Q: The target is an RlpA-like double-psi beta-barrel domain-containing protein from Agaricomycetes, with this sequence: MYALNAFFLFFVSMLVSGYAAPIRGGTGEATYYATGLGACGGVSHNTDFIVAVSLPIFNGFPGAGKNSNKNPICGKKLTAHYQGKDVTVTVVDSCPGCAKNDIDLSPSAFEKLAPLGKGRLSGVKWTLG

The starting binder is this antibody Fv: VH: EVQLVESGGGLVQPKGSLKLSCAASGFYFEYMEMNWVRQAPGKGLEWVARINKKLRLYVTYYADSVKDRFTISRDDSQSMLYLQMNNLKTEDTAMYYCVRTPKYYWGQGTSVTVSS VL: DIQMTQSPASLSASVGETVTITCRASGNIYDLLAWFQQKQGKSPQLLVYNANTLADGVPSRFSGSGSGTQYSLKINSLQPEDFGSYYCQHSFKDPSTFGGGTKLEIK

The predicted pose of the binder on its target:
């Protein structure tokens, strides 16, 4: 009797406590970088579609701990929009010098939004999910 | 057009100092990683130092052969890369190249001769 | 540190021949390998990056291959302009070391 009630209350509590996390987004600047070993522990190439996010986003993601390789943000998809163009990328890294909503893209991913010669794009809107 | 122009090479005595410069143009310098690579006469290529971009906190790395004697630095406002070389040795005699990454581009080099 | 062992140190071949140059890394470099060509008295130029991707403007007779610790550059149907020195370099971690080089000479 009491164990059934505890199980039911525990199940309801999990549902109320935000079982499904909302999609996160921001507006910021986009740049690109030479990819390699990332904060998520994998190795990426400049031709992959990947992104580094700011430390506030990376370290503040629900479930983030001291082991960056096990951060739940790792492997999440991010879609960036710029002047009618978009690109979907995988979060594989963190960018210590980035402002909160800035993103640092692989060169191939950046090229989906603008030529590399632009260097930095302002007003890039992005969503996680 | 991308250009990397090295300068500051010359003849210097052992234990002397030189500062190399690399003037960059034709691209957004502040978003690139920059390297020094050297080549002794008749020898192969040796990576010397790398400096990361501002967004990666300007982290620097050095080959063991030059560590504690050479300092790589950059001035993004002037699009300049530098190599301060102290306590020079005859084995530092080489052509020194400025190299941009990613999207590799090599300068023409500046010659350093360390001789007594 | 990861060391790059490049072989052969020198290679003699005729126009029209096919040659292969190899680089071995002392540890996994995850295909983060580039090949450069250097003609006498000139700066090196990029041929291949990411182990097997040709740089813009490089003729298709050049090809890169390999994975893990073993990588190769193949030059099919050698042309007179292909003679010179070749270097590999990894970019997996610092120091980003070069191979010792291969001097490709006309037979």
């Amino acid at each position: 009797m009491y164990a059934l009630n505890a199980f039911f209350l525990f199940f309801v509590s999990m549902l109320v406590s935000g079982y499904a996390a909302p999609i996160r987004g921001g507006t910021g600047e986009a740049t690109y970088y030479a990819t390699g070993l990332g904060a998520c522990g994998g190795v990426s190439h400049n031709t992959d579609f990947i992104v580094a996010v700011s430390l506030p986003i990376f370290n503040g993601f629900p479930g983030a701990g001291k082991n960056s390789n096990k951060n739940p943000i790792c492997g999440k998809k991010l879609t960036a929009h710029y002047q009618g163009k978009d690109v979907t990328v995988t979060v594989v890294d963190s960018c210590p010098g980035c402002a909160k909503n800035d993103i640092d893209l692989s060169p191939s991913a950046f090229e989906k939004l603008a030529p590399l010669g632009k260097g930095r794009l302002s007003g890039v809107k992005w969503t996680l999910g | 057009e991308v250009q990397l122009v090295e300068s500051g090479g010359g003849l210097v005595q052992p234990k002397g100092s030189l500062k190399l410069s690399c003037a960059a143009s034709g691209f957004y310098f502040e978003y690139m990683e920059m390297n020094w690579v050297r080549q002794a006469p008749g020898k192969g290529l040796e990576w010397v130092a790398r400096i990361n971009k501002k967004l990666r906190l300007y982290v620097t790395y050095y080959a063991d052969s030059v560590k504690d004697r050479f300092t790589i630095s950059r001035d993004d406002s002037q699009s300049m890369l530098y190599l301060q070389m102290n306590n020079l040795k005859t084995e530092d005699t080489a052509m020194y190249y400025c190299v941009r990454t990613p999207k590799y581009y090599w300068g023409q080099g500046t010659s350093v001769t360390v001789s007594s | 540190d990861i060391q790059m062992t490049q072989s052969p140190a020198s290679l003699s071949a005729s126009v029209g021949e096919t040659v292969t140059i190899t680089c071995r890394a002392s540890g996994n470099i995850y295909d983060l390998l580039a090949w450069f060509q250097q003609k006498q008295g000139k700066s090196p130029q990029l041929l291949v990056y990411n182990a097997n991707t040709l740089a813009d403007g490089v003729p298709s007779r050049f090809s890169g291959s390999g994975s893990g610790t073993q990588y190769s550059l193949k030059i099919n149907s050698l042309q007179p302009e292909d003679f010179g020195s070749y270097y590999c370099q990894h970019s997996f971690k610092d120091p980003s070391t070069f191979g010792g080089g291969t001097k490709l000479e006309i037979k």

Where do they meet?

A: The heavy chain (HC) covers target T31 to A34, D93, P96, G97, D104 and L116 to R120. The light chain (LC) meets a target loop at V43 and H45. Numbering runs sequentially along each chain. All structures and binding outcomes here come from computation, not experiment.

Q: What does HC P102V do in the opening round?

A: The calculation strongly favors it, making it the current lead. In CDR-H3, proline touches target A34, whereas valine also reaches target Y32, and neighboring HC T101 settles against A34. A branched hydrocarbon probably fits this nonpolar patch better, although HC Y28 loses target G117 and HC K53 loses target Y33.

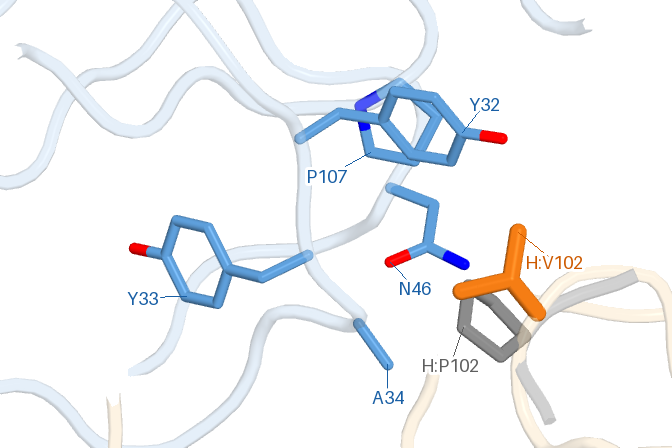
HC P102V near target Y32, Y33 and A34, with the old side chain gray, the new one orange and target residues blue. The close-ups each come from a single predicted structure, whose polar contacts are dashed; the text counts only contacts that most of the models share.

Q: And LC Y30M, in CDR-L1?

A: This is expected to be a weaker binder. Both residues rest against target V43 and hydrogen-bond to target H45 through the backbone, so the contacts do not explain the drop. A flexible chain may cover V43 less well than a flat ring.

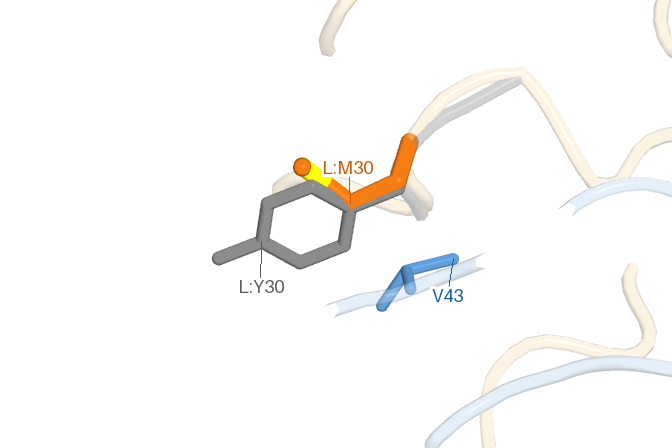
LC Y30M beside target V43.

Q: How does HC K53W fare in CDR-H2?

A: It is heavily disfavored by the calculation. Lysine forms a salt bridge with target D104 and a hydrogen bond to the target Y32 backbone. Tryptophan lies against target T31 and D104 but makes neither bond, and new contacts elsewhere apparently cannot compensate.

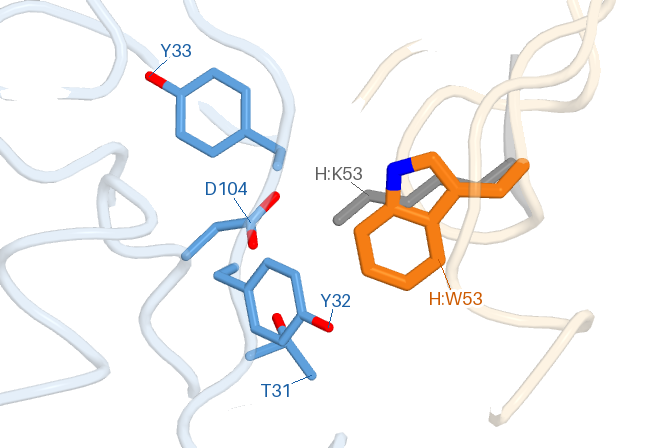
HC K53W with target T31, Y32, Y33 and D104.

Q: What about HC T101I?

A: Weaker binding is expected. This CDR-H3 threonine sits against target A34, which isoleucine only grazes. The larger, nonpolar side chain seems to fit less well, even though HC Y28 regains target G117.

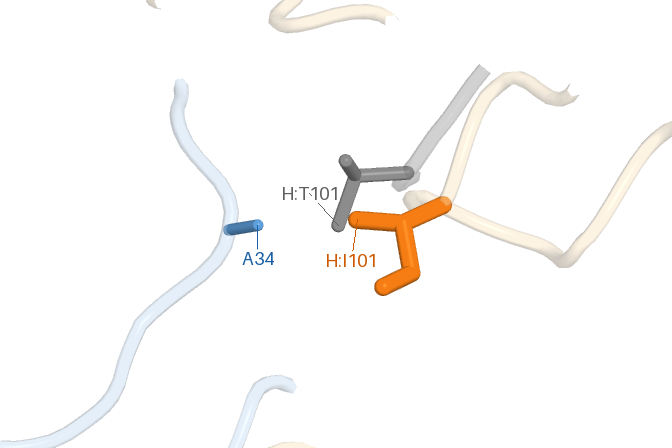
HC T101I next to target A34.

Q: What happens with HC R56W, in CDR-H2?

A: The calculation favors it, and it becomes the current lead. Arginine touches target Y33 and forms salt bridges with target D93 and D104. Tryptophan keeps Y33, adds target A52, C95 and P96, and hydrogen-bonds to D104. Its broad ring and polar NH plausibly suit this mixed surface well enough to outweigh the lost salt bridges.

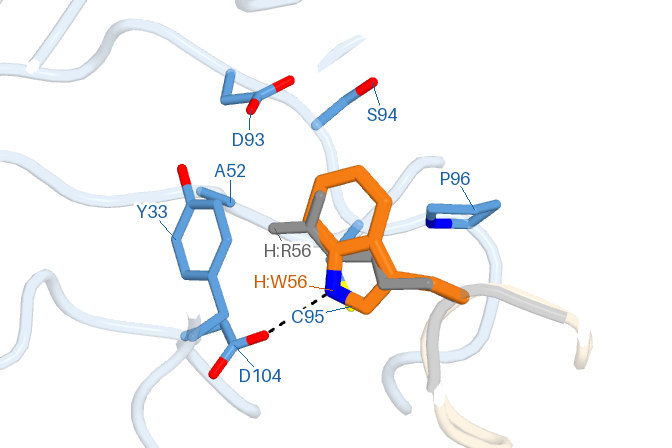
HC R56W among target Y33, A52, D93, C95, P96 and D104.

Q: Where does HC R100L leave the design?

A: It is expected to be a much weaker binder. This CDR-H3 arginine only brushes target Y32, leucine makes no lasting target contact, and HC W56 loses target A52. Those changes hardly explain so large a drop. Arginine may help hold the loop in shape.

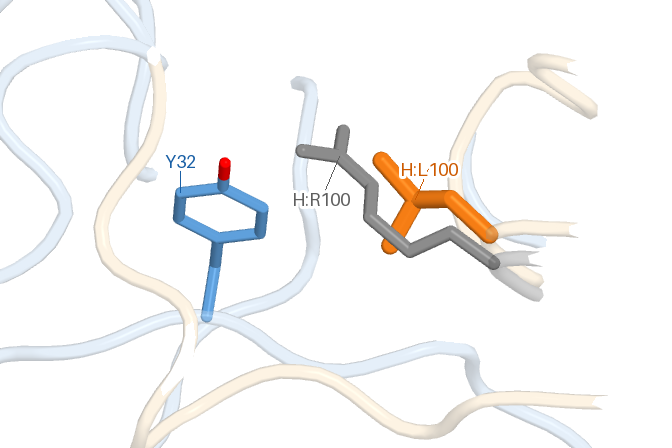
HC R100L near target Y32.

Q: And HC R100D at the same position?

A: The calculation disfavors it, though less severely. Aspartate also stays clear of the target, while HC T101 loses target A34 and HC V102 gains target P107. Since reversing the charge costs less than removing it, charge alone is an unlikely explanation. The shifted neighbors would fit a structural role for arginine.

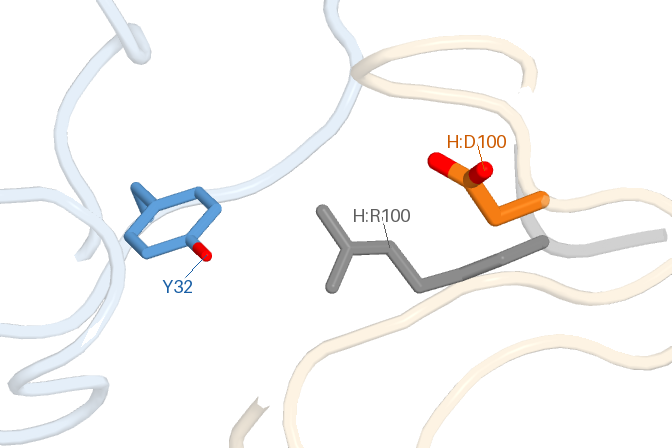
HC R100D near target Y32.

Q: What comes of HC Y31L, in CDR-H1?

A: A stronger binder is expected, and this is now the current lead. Tyrosine contacts target T31 and R120, while leucine keeps R120 and trades T31 for target G119. The smaller side chain may nestle closer to this loop, where glycine leaves the backbone exposed.

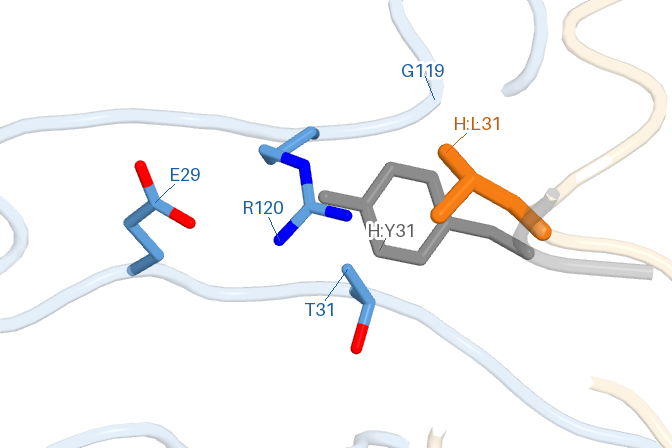
HC Y31L with target T31, G119 and R120.

Q: How does LC F92A turn out?

A: This substitution is disfavored by the calculation. The CDR-L3 phenylalanine leans on target V43, which alanine no longer reaches, and HC V102 also loses target Y32. The ring probably supplies useful hydrophobic cover for the valine.

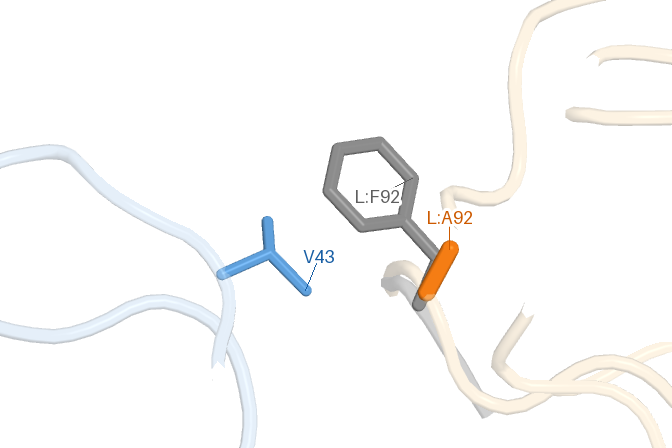
LC F92A beside target V43.

Q: What about LC N50K, in CDR-L2?

A: It is expected to bind more weakly. Asparagine touches target H45 and hydrogen-bonds to target T47. Lysine instead forms a salt bridge with target D48 and a hydrogen bond to target S108. Other contacts appear too, but LC Y30 and L32 both lose target V43, and Y30 loses its bond to H45. The long side chain seems to displace the light chain from this loop.

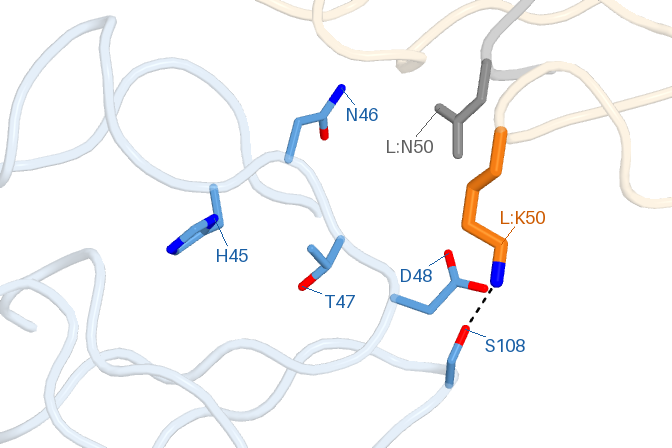
LC N50K with target H45, T47, D48 and S108.

Q: What does LC Y30F do?

A: The calculation rates it about level with the current lead, which stays. Phenylalanine preserves the contact with target V43 and the backbone bond to target H45. Together with the methionine result, this suggests that the aromatic ring matters and the hydroxyl is dispensable.

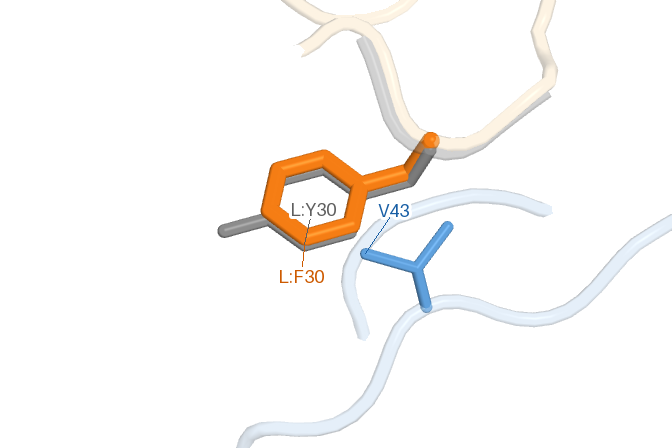
LC Y30F beside target V43.

Q: And HC L55Y, in CDR-H2?

A: Expected binding is essentially unchanged, so it is not carried forward. Leucine touches target T31 and C98, and its backbone hydrogen-bonds to that of target G97. Tyrosine keeps all this, adding contact with target C95 and hydrogen bonds to target D102 and R120. The cost of stripping water from those polar groups may cancel the gain.

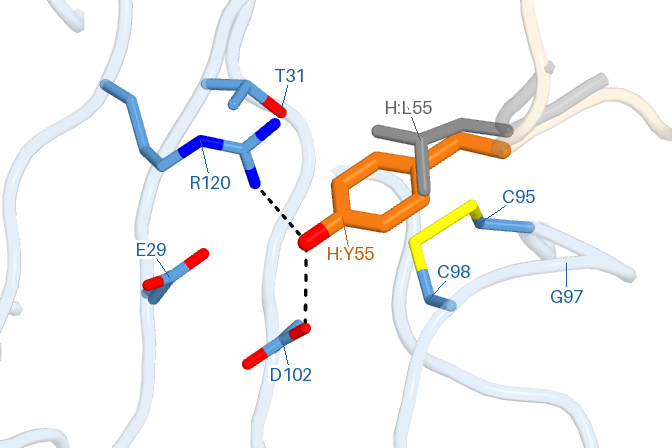
HC L55Y among target T31, C95, G97, C98, D102 and R120.

Q: How does HC L55A compare?

A: It is favored by the calculation and takes over as the current lead. Alanine gives up target T31 and C98, retaining only the backbone bond to target G97. The contacts alone do not explain the gain. All three residues keep that bond, so perhaps a small side chain lets the backbones meet more comfortably.

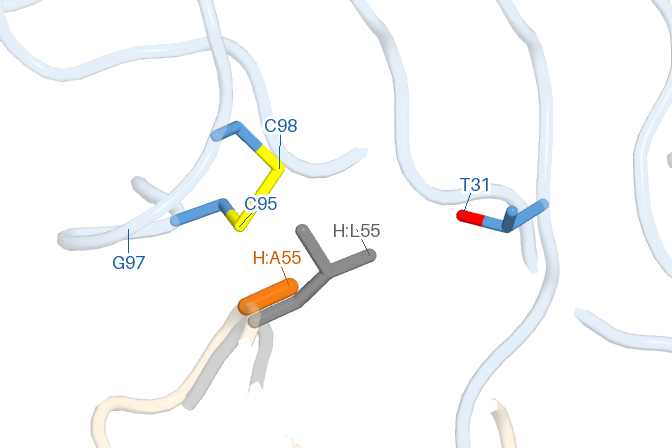
HC L55A with target T31, C95, G97 and C98.

Q: What is the effect of LC N50T?

A: Predicted binding hardly moves, and the current lead keeps asparagine. Threonine still touches target H45 but drops the hydrogen bond to target T47, while LC T53 replaces LC Y49 against T47. A compact polar residue appears sufficient here.

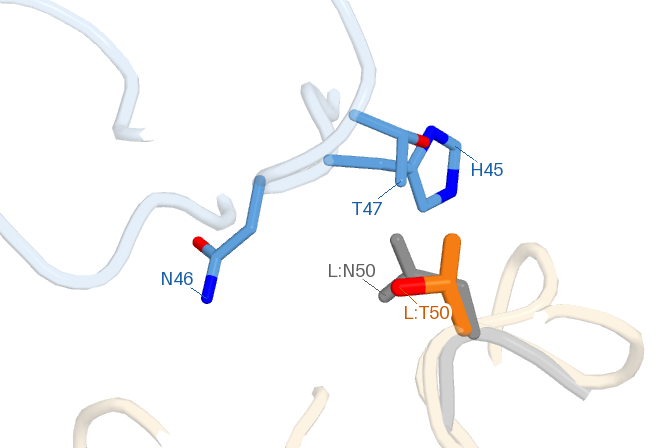
LC N50T with target H45, N46 and T47.

Q: Which design comes out best overall?

A: HC Y31L + L55A + R56W + P102V, with the LC unchanged. It is expected to be a much stronger binder than the start, and its interface is predicted with confidence.

Its sequence is: VH: EVQLVESGGGLVQPKGSLKLSCAASGFYFELMEMNWVRQAPGKGLEWVARINKKAWLYVTYYADSVKDRFTISRDDSQSMLYLQMNNLKTEDTAMYYCVRTVKYYWGQGTSVTVSS VL: DIQMTQSPASLSASVGETVTITCRASGNIYDLLAWFQQKQGKSPQLLVYNANTLADGVPSRFSGSGSGTQYSLKINSLQPEDFGSYYCQHSFKDPSTFGGGTKLEIK

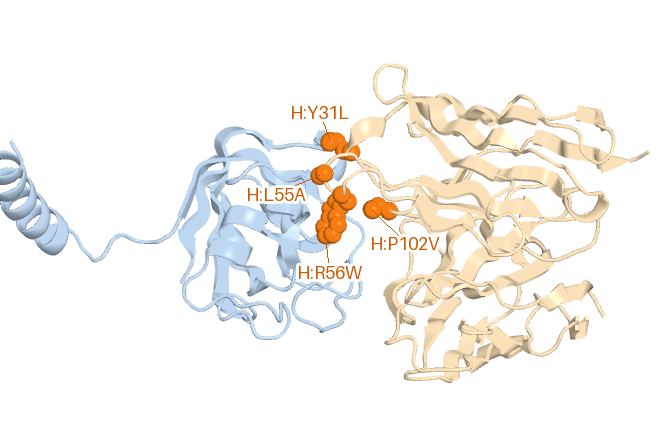
The whole final complex, with the target pale blue, the binder pale orange and side chains that differ from the start as orange spheres.

Q: So what does this target want from a binder?

A: The predictions favor nonpolar side chains of the right size around a polar anchor. That anchor is HC K53, bonded to target D104 and the Y32 backbone. Beside it, they favor tryptophan at HC 56 across target Y33, A52, C95 and P96, and alanine at HC 55, whose backbone pairs with target G97. Valine at HC 102 and threonine at HC 101 suit the target Y32 and A34 patch, and leucine at HC 31 suits target G119 and R120. HC 100 does best as arginine, despite little direct contact.

On the light chain, the predictions favor aromatic rings at LC 30 and 92 against target V43, and a compact polar residue at LC 50 by target H45. They argue against replacing HC K53 or R100, enlarging HC 101, removing those rings, or placing lysine at LC 50, where a new salt bridge comes at the expense of established contacts.